The target was an ArsR family transcriptional regulator from Comamonas. Its binding site was largely helical, with adjoining loop residues, and combined charged side chains with hydrophobic and aromatic ones. The binder was an antibody Fv.

Target sequence: MTDTEATRKNAKHLLYLMVNEELLRTGDGLDAESLGKVLERHGVGADAQQPTLDYACEQGWLRQGEGGELQITEAGFALD

Starting design: VH: EVQLVESGAEVKKPGSSVKVSCKASGYTFDEYPIHWVRQAPGQGLEWMGGIYYYTGYAYYAQKFQGRVTITADESTSTAYMELSSLRSEDTAVYYCAREIRIRHNGLMVWGQGTTVTVSS VL: QSALTQPASVSGSLGQSVTISCTGTSSDEGELVYVSWYQQHPGKAPNLMIYEDKLQSGVSNRFSGSKSGNTASLTISGLQAEDEADYYCSSNGRNSILVFGGGTKLTVL

Co-folded model of the target and the binder:
Amino acid sequence: MTDTEATRKNAKHLLYLMVNEELLRTGDGLDAESLGKVLERHGVGADAQQPTLDYACEQGWLRQGEGGELQITEAGFALD
Amino acid sequence: EVQLVESGAEVKKPGSSVKVSCKASGYTFDEYPIHWVRQAPGQGLEWMGGIYYYTGYAYYAQKFQGRVTITADESTSTAYMELSSLRSEDTAVYYCAREIRIRHNGLMVWGQGTTVTVSS
Amino acid sequence: QSALTQPASVSGSLGQSVTISCTGTSSDEGELVYVSWYQQHPGKAPNLMIYEDKLQSGVSNRFSGSKSGNTASLTISGLQAEDEADYYCSSNGRNSILVFGGGTKLTVL
């Protein structure tokens, strides 16, 4: 499995956790530190955390909001 | 066609352990969590936990923490649930189930159920 | 005790409508989130009928789901004999990814 494939799957897992564990919807967000803790809790080590967040933003699943939080977009919430 | 096929029925003594398998087929398996749900005779559904295939990260209901272990083998598309220190009240049908979409916990596909009987 | 409360049983006559409620506790569950409804006939695995506001493929539009605050409802109109089954709601919980209600036995008279 490539690093890009691993990063994609970690990003999809993060969106799952944000919706189903953190109970977030479109427009809701968490700061990067909190997202890192979610990822760490679920087996995504420190070296993979920032690439995962960057990938989710590059895909348009998350976007940066005011105060530095990353917010779920409509595309991220509808992600299948 | 999406299918989940569970291992056969088990009869166990108190204090022992049971491990139920759940073989998945017919979908891109590493992007969907697999959940374990049990049902004692005449009783309701009880979520035990689940696993995200790709990362192998397991989630547990607090009631079962410390007694249940959920694992997966991506190479065989098989999830496992092991329940230790069995008691008579663990007699139940154990289901594995898959979510409808990665963002929702709607359990669309269910295994046929594995009956586990705990008796002395 | 389930974190989601359902009536133990409900009944209705052929052709009538019934509603099954599902209520979360006020402490850990707060408002219900991502409610699903399952139908289970004796000896069978549960069958997903509704997730959120969407009927599953092949499920009759006689089934509908709604949510207001801390209570979700499943309404079955035009009751038929085959609707006699156990019904379970589920929701995401703050202490658990998934919680089920205690179940409701529907009897069709």

All structures and effects on binding described here were computed predictions, and none was measured in a laboratory. The prefixes H: and L: mark the antibody's heavy and light chains, while target residues have no prefix. Numbering is sequential along each chain.

## Variant 1: H:Y54->G

In CDR-H2, H:Y54 rested against M1, A6 and K9. Replacing it with glycine was predicted to strengthen binding greatly, and this became the working design. Glycine only grazed K9, but framework residue H:E74 gained a salt bridge to that lysine, and H:Y52 and L:Y34 gained hydrogen bonds to the target backbone. Removing the ring may have let the antibody settle more favorably.

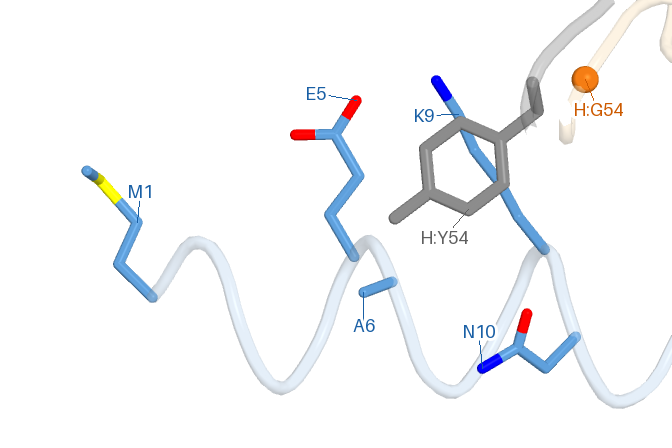
H:Y54->G near M1, A6 and K9, with the old side chain gray, the new one orange and target residues blue. The close-ups each come from a single predicted structure, whose polar contacts are dashed; some don't hold up in repeat predictions, and the text doesn't count them.

## Variant 2: L:Y34->F

L:Y34 in CDR-L1 hydrogen-bonded to the backbone of V19 and L24 and lay against V19, R25 and F77. Phenylalanine was predicted to weaken binding and was not kept. The ring held its contacts, but both hydrogen bonds vanished, suggesting that the hydroxyl mattered.

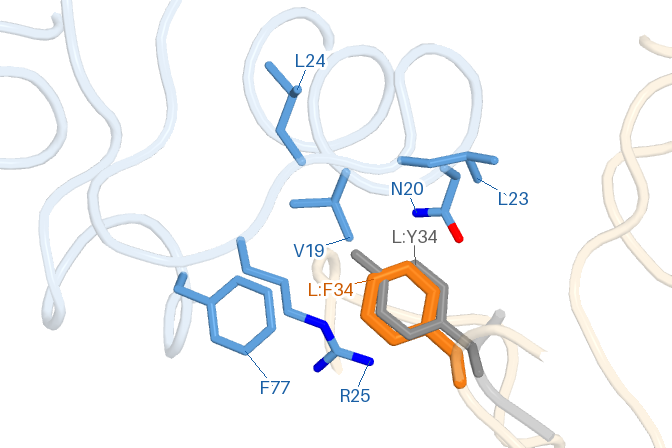
L:Y34->F beside V19, L24, R25 and F77.

## Variant 3: H:Y32->F and H:Y59->F

Two tyrosines lost their hydroxyls: H:Y32 in CDR-H1, which brushed L79 and D80, and H:Y59 in CDR-H2, which hydrogen-bonded to H13 and touched L17 and H42. The pair was predicted to impair binding and was dropped. H:F32 leaned on D80, while H:F59 had no stable contact. The loss at H13 was a plausible cause, though neither change was tested alone.

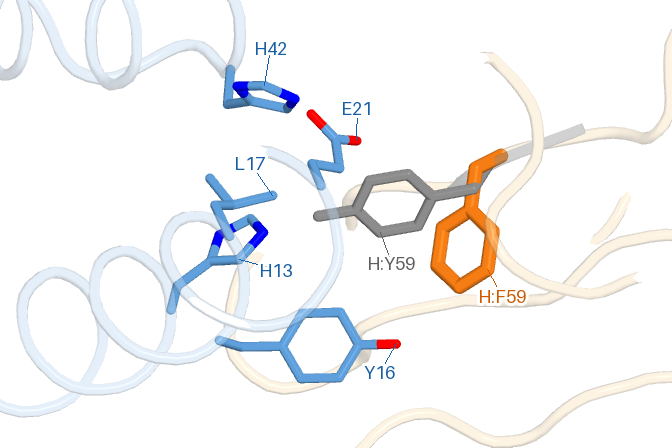
H:Y59->F near H13, L17 and H42.

## Variant 4: H:E99->N

H:E99 in CDR-H3 made only marginal contact with Y16. Asparagine was predicted to improve binding and entered the working design. It touched Y16 just as lightly, but H:R101 and H:H104 gained hydrogen bonds to the backbone of L79 and F77, respectively. The benefit was probably indirect, perhaps from repositioning the loop.

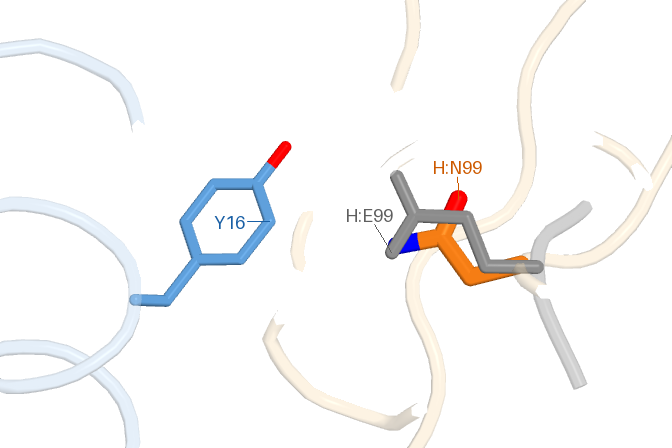
H:E99->N next to Y16.

## Variant 5: L:Y34->L

Leucine replaced L:Y34, which still bonded to the backbone of V19 and L24 and contacted V19 and F77. This was predicted to weaken binding sharply, so tyrosine stayed. Leucine touched V19 and N20 but lost F77 and both hydrogen bonds. Alongside the milder result for phenylalanine, this implied that ring and hydroxyl each contributed.

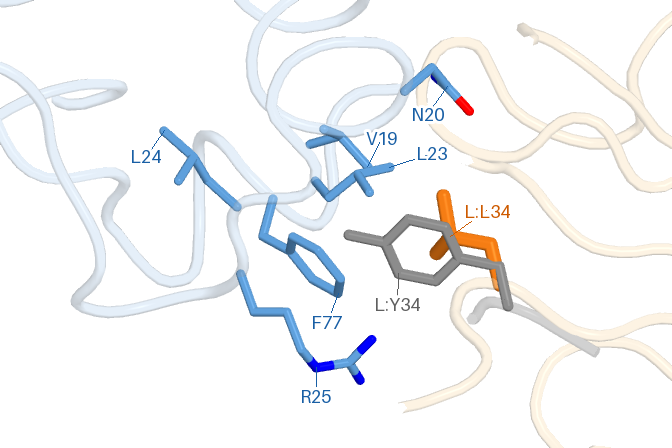
L:Y34->L among V19, N20, L24 and F77.

## Variant 6: L:N92->S

From CDR-L3, L:N92 hydrogen-bonded to both the side chain and backbone of N20. Shortening it to serine was predicted to impair binding, and the change was set aside. Serine only skimmed N20 and L23, and was probably too small to engage N20 well by either bonding or packing.

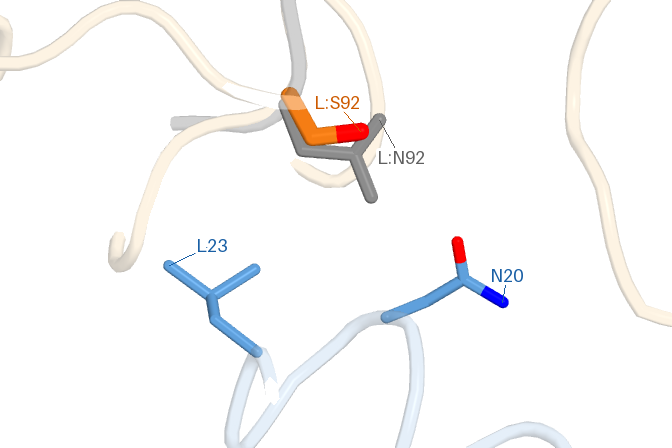
L:N92->S beside N20 and L23.

## Variant 7: H:D30->S

H:D30 in CDR-H1 formed a salt bridge with K9. Serine here was predicted to weaken binding greatly, so aspartate remained. Serine made no lasting contact, and several CDR-H3 contacts shifted too. This basic part of the target appeared to favor a negatively charged partner.

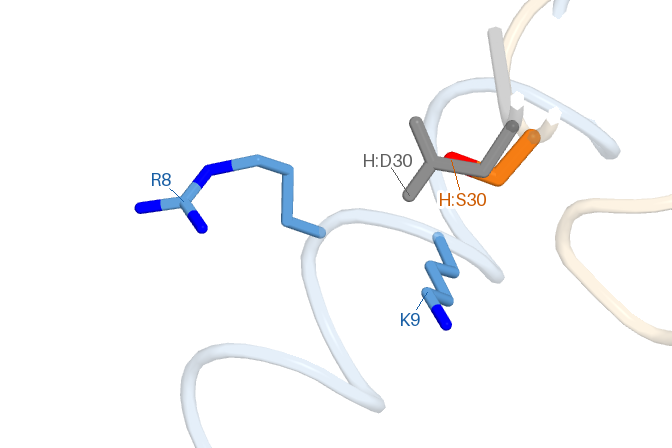
H:D30->S near R8 and K9.

## Variant 8: H:E31->D and H:R103->V

H:E31 in CDR-H1 formed salt bridges with R8 and K12. H:R103 in CDR-H3 touched L15, Y16 and A78, hydrogen-bonded to the G76 backbone, and bonded to N20 through its own backbone. Together, the changes were predicted to strengthen binding, and both were carried forward.

Aspartate preserved both salt bridges and added packing against K12. Valine kept the N20 bond and nestled among L15, Y16, V19 and L79, while neighboring H:I102 gained a backbone hydrogen bond with L79. A compact nonpolar group plausibly suited this hydrophobic patch, but the credit could not be divided between the changes.

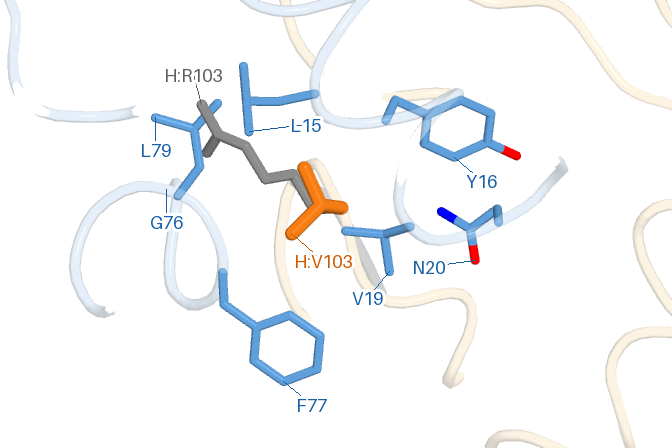
H:R103->V among L15, Y16, V19, N20 and L79.

## Variant 9: H:R101->G

H:R101 in CDR-H3 hydrogen-bonded to the A78 backbone and lay against D80. Glycine was predicted to leave binding about the same, and the working design stood. It scarcely reached D80, and H:I102 lost its backbone bond with L79. The contacts did not explain why these losses were tolerated.

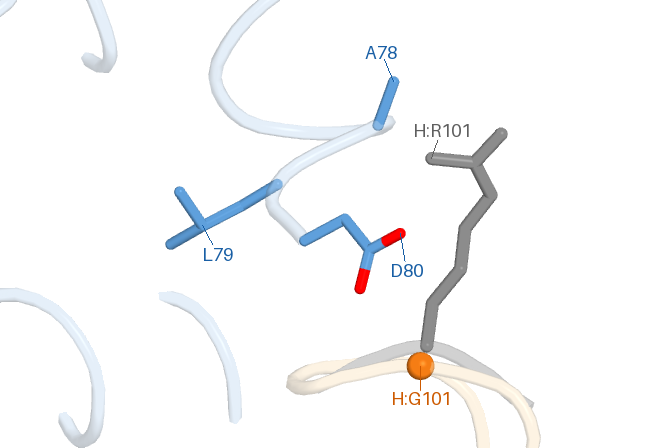
H:R101->G alongside A78, L79 and D80.

## Variant 10: H:Y53->P and L:N92->T

H:Y53 in CDR-H2 had no consistent target contact, whereas L:N92 still hydrogen-bonded to N20. The combination was predicted to improve binding and became the working design. Proline also stayed clear of the target, threonine traded the hydrogen bonds for packing against N20, and H:Y32 gained packing against D80. Threonine's extra methyl group may have supplied contact that serine lacked, or proline may have stiffened its loop; the two effects were not separated.

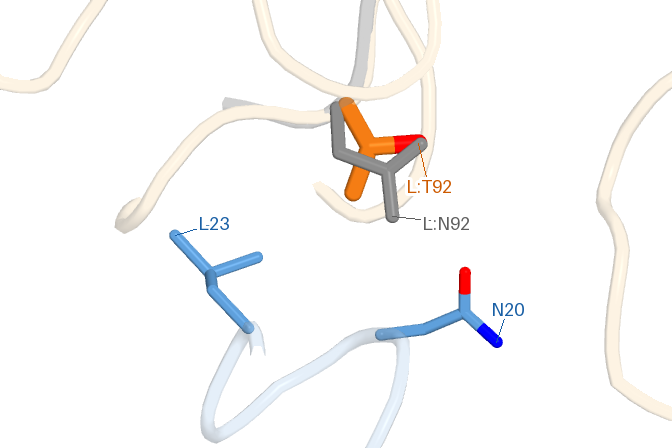
L:N92->T beside N20 and L23.

## Variant 11: H:V103->T and L:I97->L

H:V103 sat among L15, Y16, V19, F77 and L79, while L:I97 in CDR-L3 grazed Y16 and E21. Predicted binding was essentially unchanged by the pair, and neither was adopted. Threonine kept most of the packing and hydrogen-bonded to the backbone of F77 and L79, and leucine met Y16 and N20. The new bonds may merely have repaid the cost of taking a hydroxyl out of water.

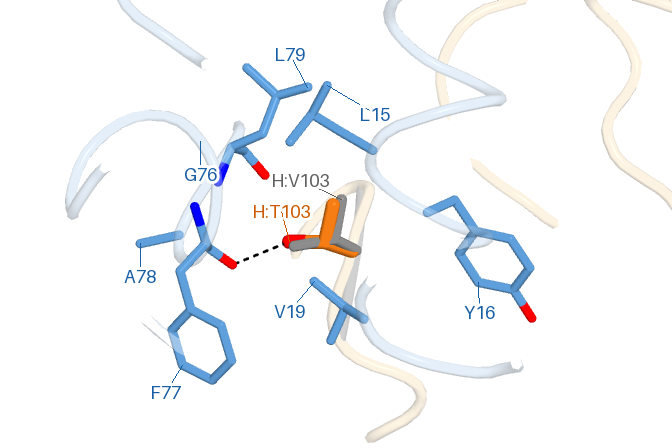
H:V103->T near L15, Y16, V19, F77 and L79.

## Variant 12: H:Y32->D and H:Y57->S

By now H:Y32 hydrogen-bonded to D80 and pressed against it, and H:Y57 in CDR-H2 lay against H13 and H42. Changing both was predicted to weaken binding, so the tyrosines stayed. Serine hydrogen-bonded to H42 but gave up the ring's packing, and aspartate lost contact with the target. Repulsion from D80, poorer coverage of the histidines, or both could have been responsible.

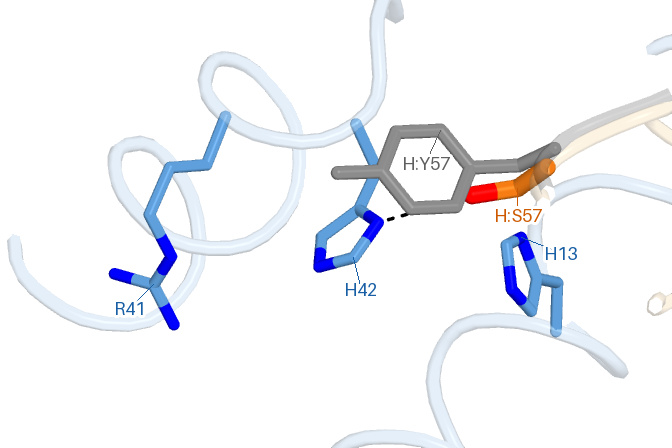
H:Y57->S near H13, R41 and H42.

## Variant 13: H:G54->L and H:I102->W

H:G54 hardly touched K9. H:I102 in CDR-H3 contacted K12, L79 and D80 and shared a backbone hydrogen bond with L79. Enlarging both was predicted to impair binding severely, and the variant was discarded.

Leucine reached K9 and K12, and tryptophan added contact with Y16 and a bond to the K12 backbone. However, H:D30 lost its salt bridge to K9, and H:D31 its packing against K12. Bulk at either position may have displaced these acidic residues, outweighing the added contacts.

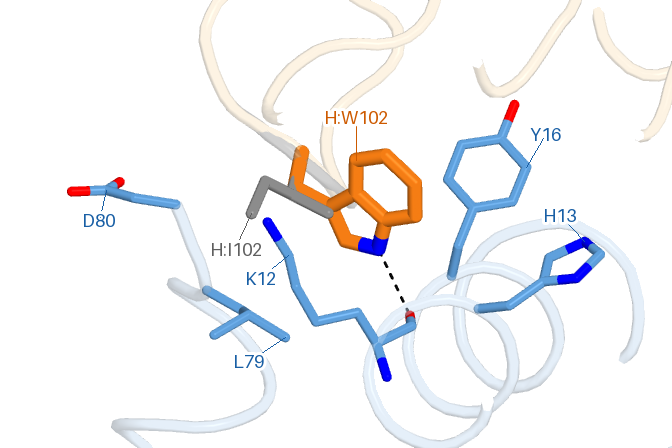
H:I102->W among K12, Y16, L79 and D80.

## Variant 14: H:Y57->W and L:E52->S

H:Y57 rested on H13 and H42, and L:E52 in CDR-L2 formed a salt bridge with R25. These changes were predicted to have little net effect on binding and were not retained. Tryptophan extended the packing to R41, while serine lost the salt bridge. A gain may have offset a loss, or neither mattered much.

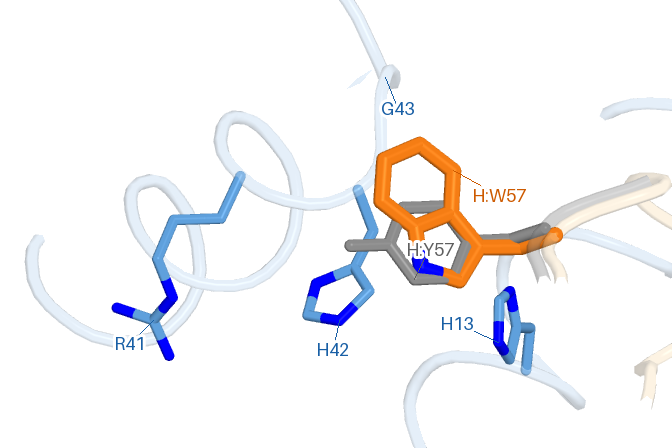
H:Y57->W beside H13, R41 and H42.

## Variant 15: H:V103->A and L:T92->N

H:V103 occupied the hydrophobic patch, and L:T92 leaned on N20. With alanine and asparagine in their places, binding was predicted to stay much as it was, so the working design was kept. Alanine retained only its V19 contact and backbone bond to N20, while asparagine regained its hydrogen bonds to N20. Those bonds may have compensated for the reduced packing.

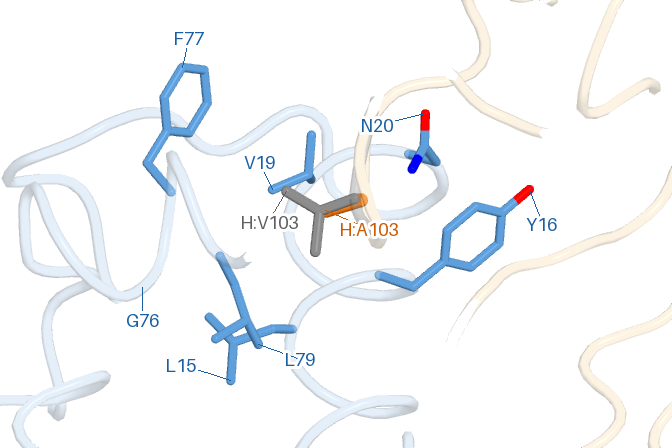
H:V103->A near L15, Y16, V19, N20 and L79.

## The final design and what the predictions favored

Variant 10 was the best overall, carrying H:E31->D, H:Y53->P, H:Y54->G, H:E99->N, H:R103->V and L:N92->T. Together these were predicted to strengthen binding greatly over the start, and the interface was modelled with confidence.

Final design: VH: EVQLVESGAEVKKPGSSVKVSCKASGYTFDDYPIHWVRQAPGQGLEWMGGIYPGTGYAYYAQKFQGRVTITADESTSTAYMELSSLRSEDTAVYYCARNIRIVHNGLMVWGQGTTVTVSS VL: QSALTQPASVSGSLGQSVTISCTGTSSDEGELVYVSWYQQHPGKAPNLMIYEDKLQSGVSNRFSGSKSGNTASLTISGLQAEDEADYYCSSTGRNSILVFGGGTKLTVL

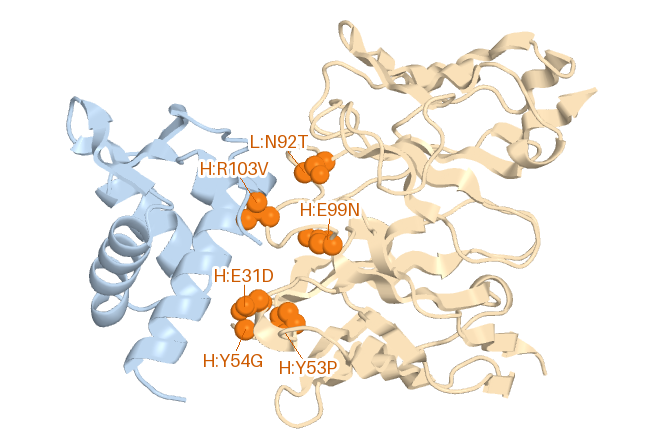
The whole final complex, with the target pale blue, the binder pale orange and side chains that differ from the start as orange spheres.

The predictions favored acidic side chains facing R8, K9 and K12, most clearly H:D30, accompanied by H:D31 and H:E74. They also favored tyrosine at L:34, where a ring met V19 and F77 and a hydroxyl reached the target backbone. Glycine at H:54 and asparagine at H:99 were preferred despite making little direct contact.

Less certain evidence, from paired changes, supported tyrosines at H:32 and H:59 opposite D80 and H13, an aromatic ring at H:57, and moderately sized side chains at H:102 and H:103 near L79. Valine at H:103 covered the hydrophobic patch, although threonine and alanine were tolerated in combination. At L:92, threonine or asparagine kept N20 engaged.

The predictions argued against removing the charge at H:30, stripping the hydroxyl or ring from L:34, and shrinking L:92 to serine. Enlarging H:54 and H:102 together was also disfavored, as were the paired replacements of H:Y32 along with H:Y57 or H:Y59. Extra contacts alone were an unreliable guide to predicted binding, especially when they came at the expense of existing ones.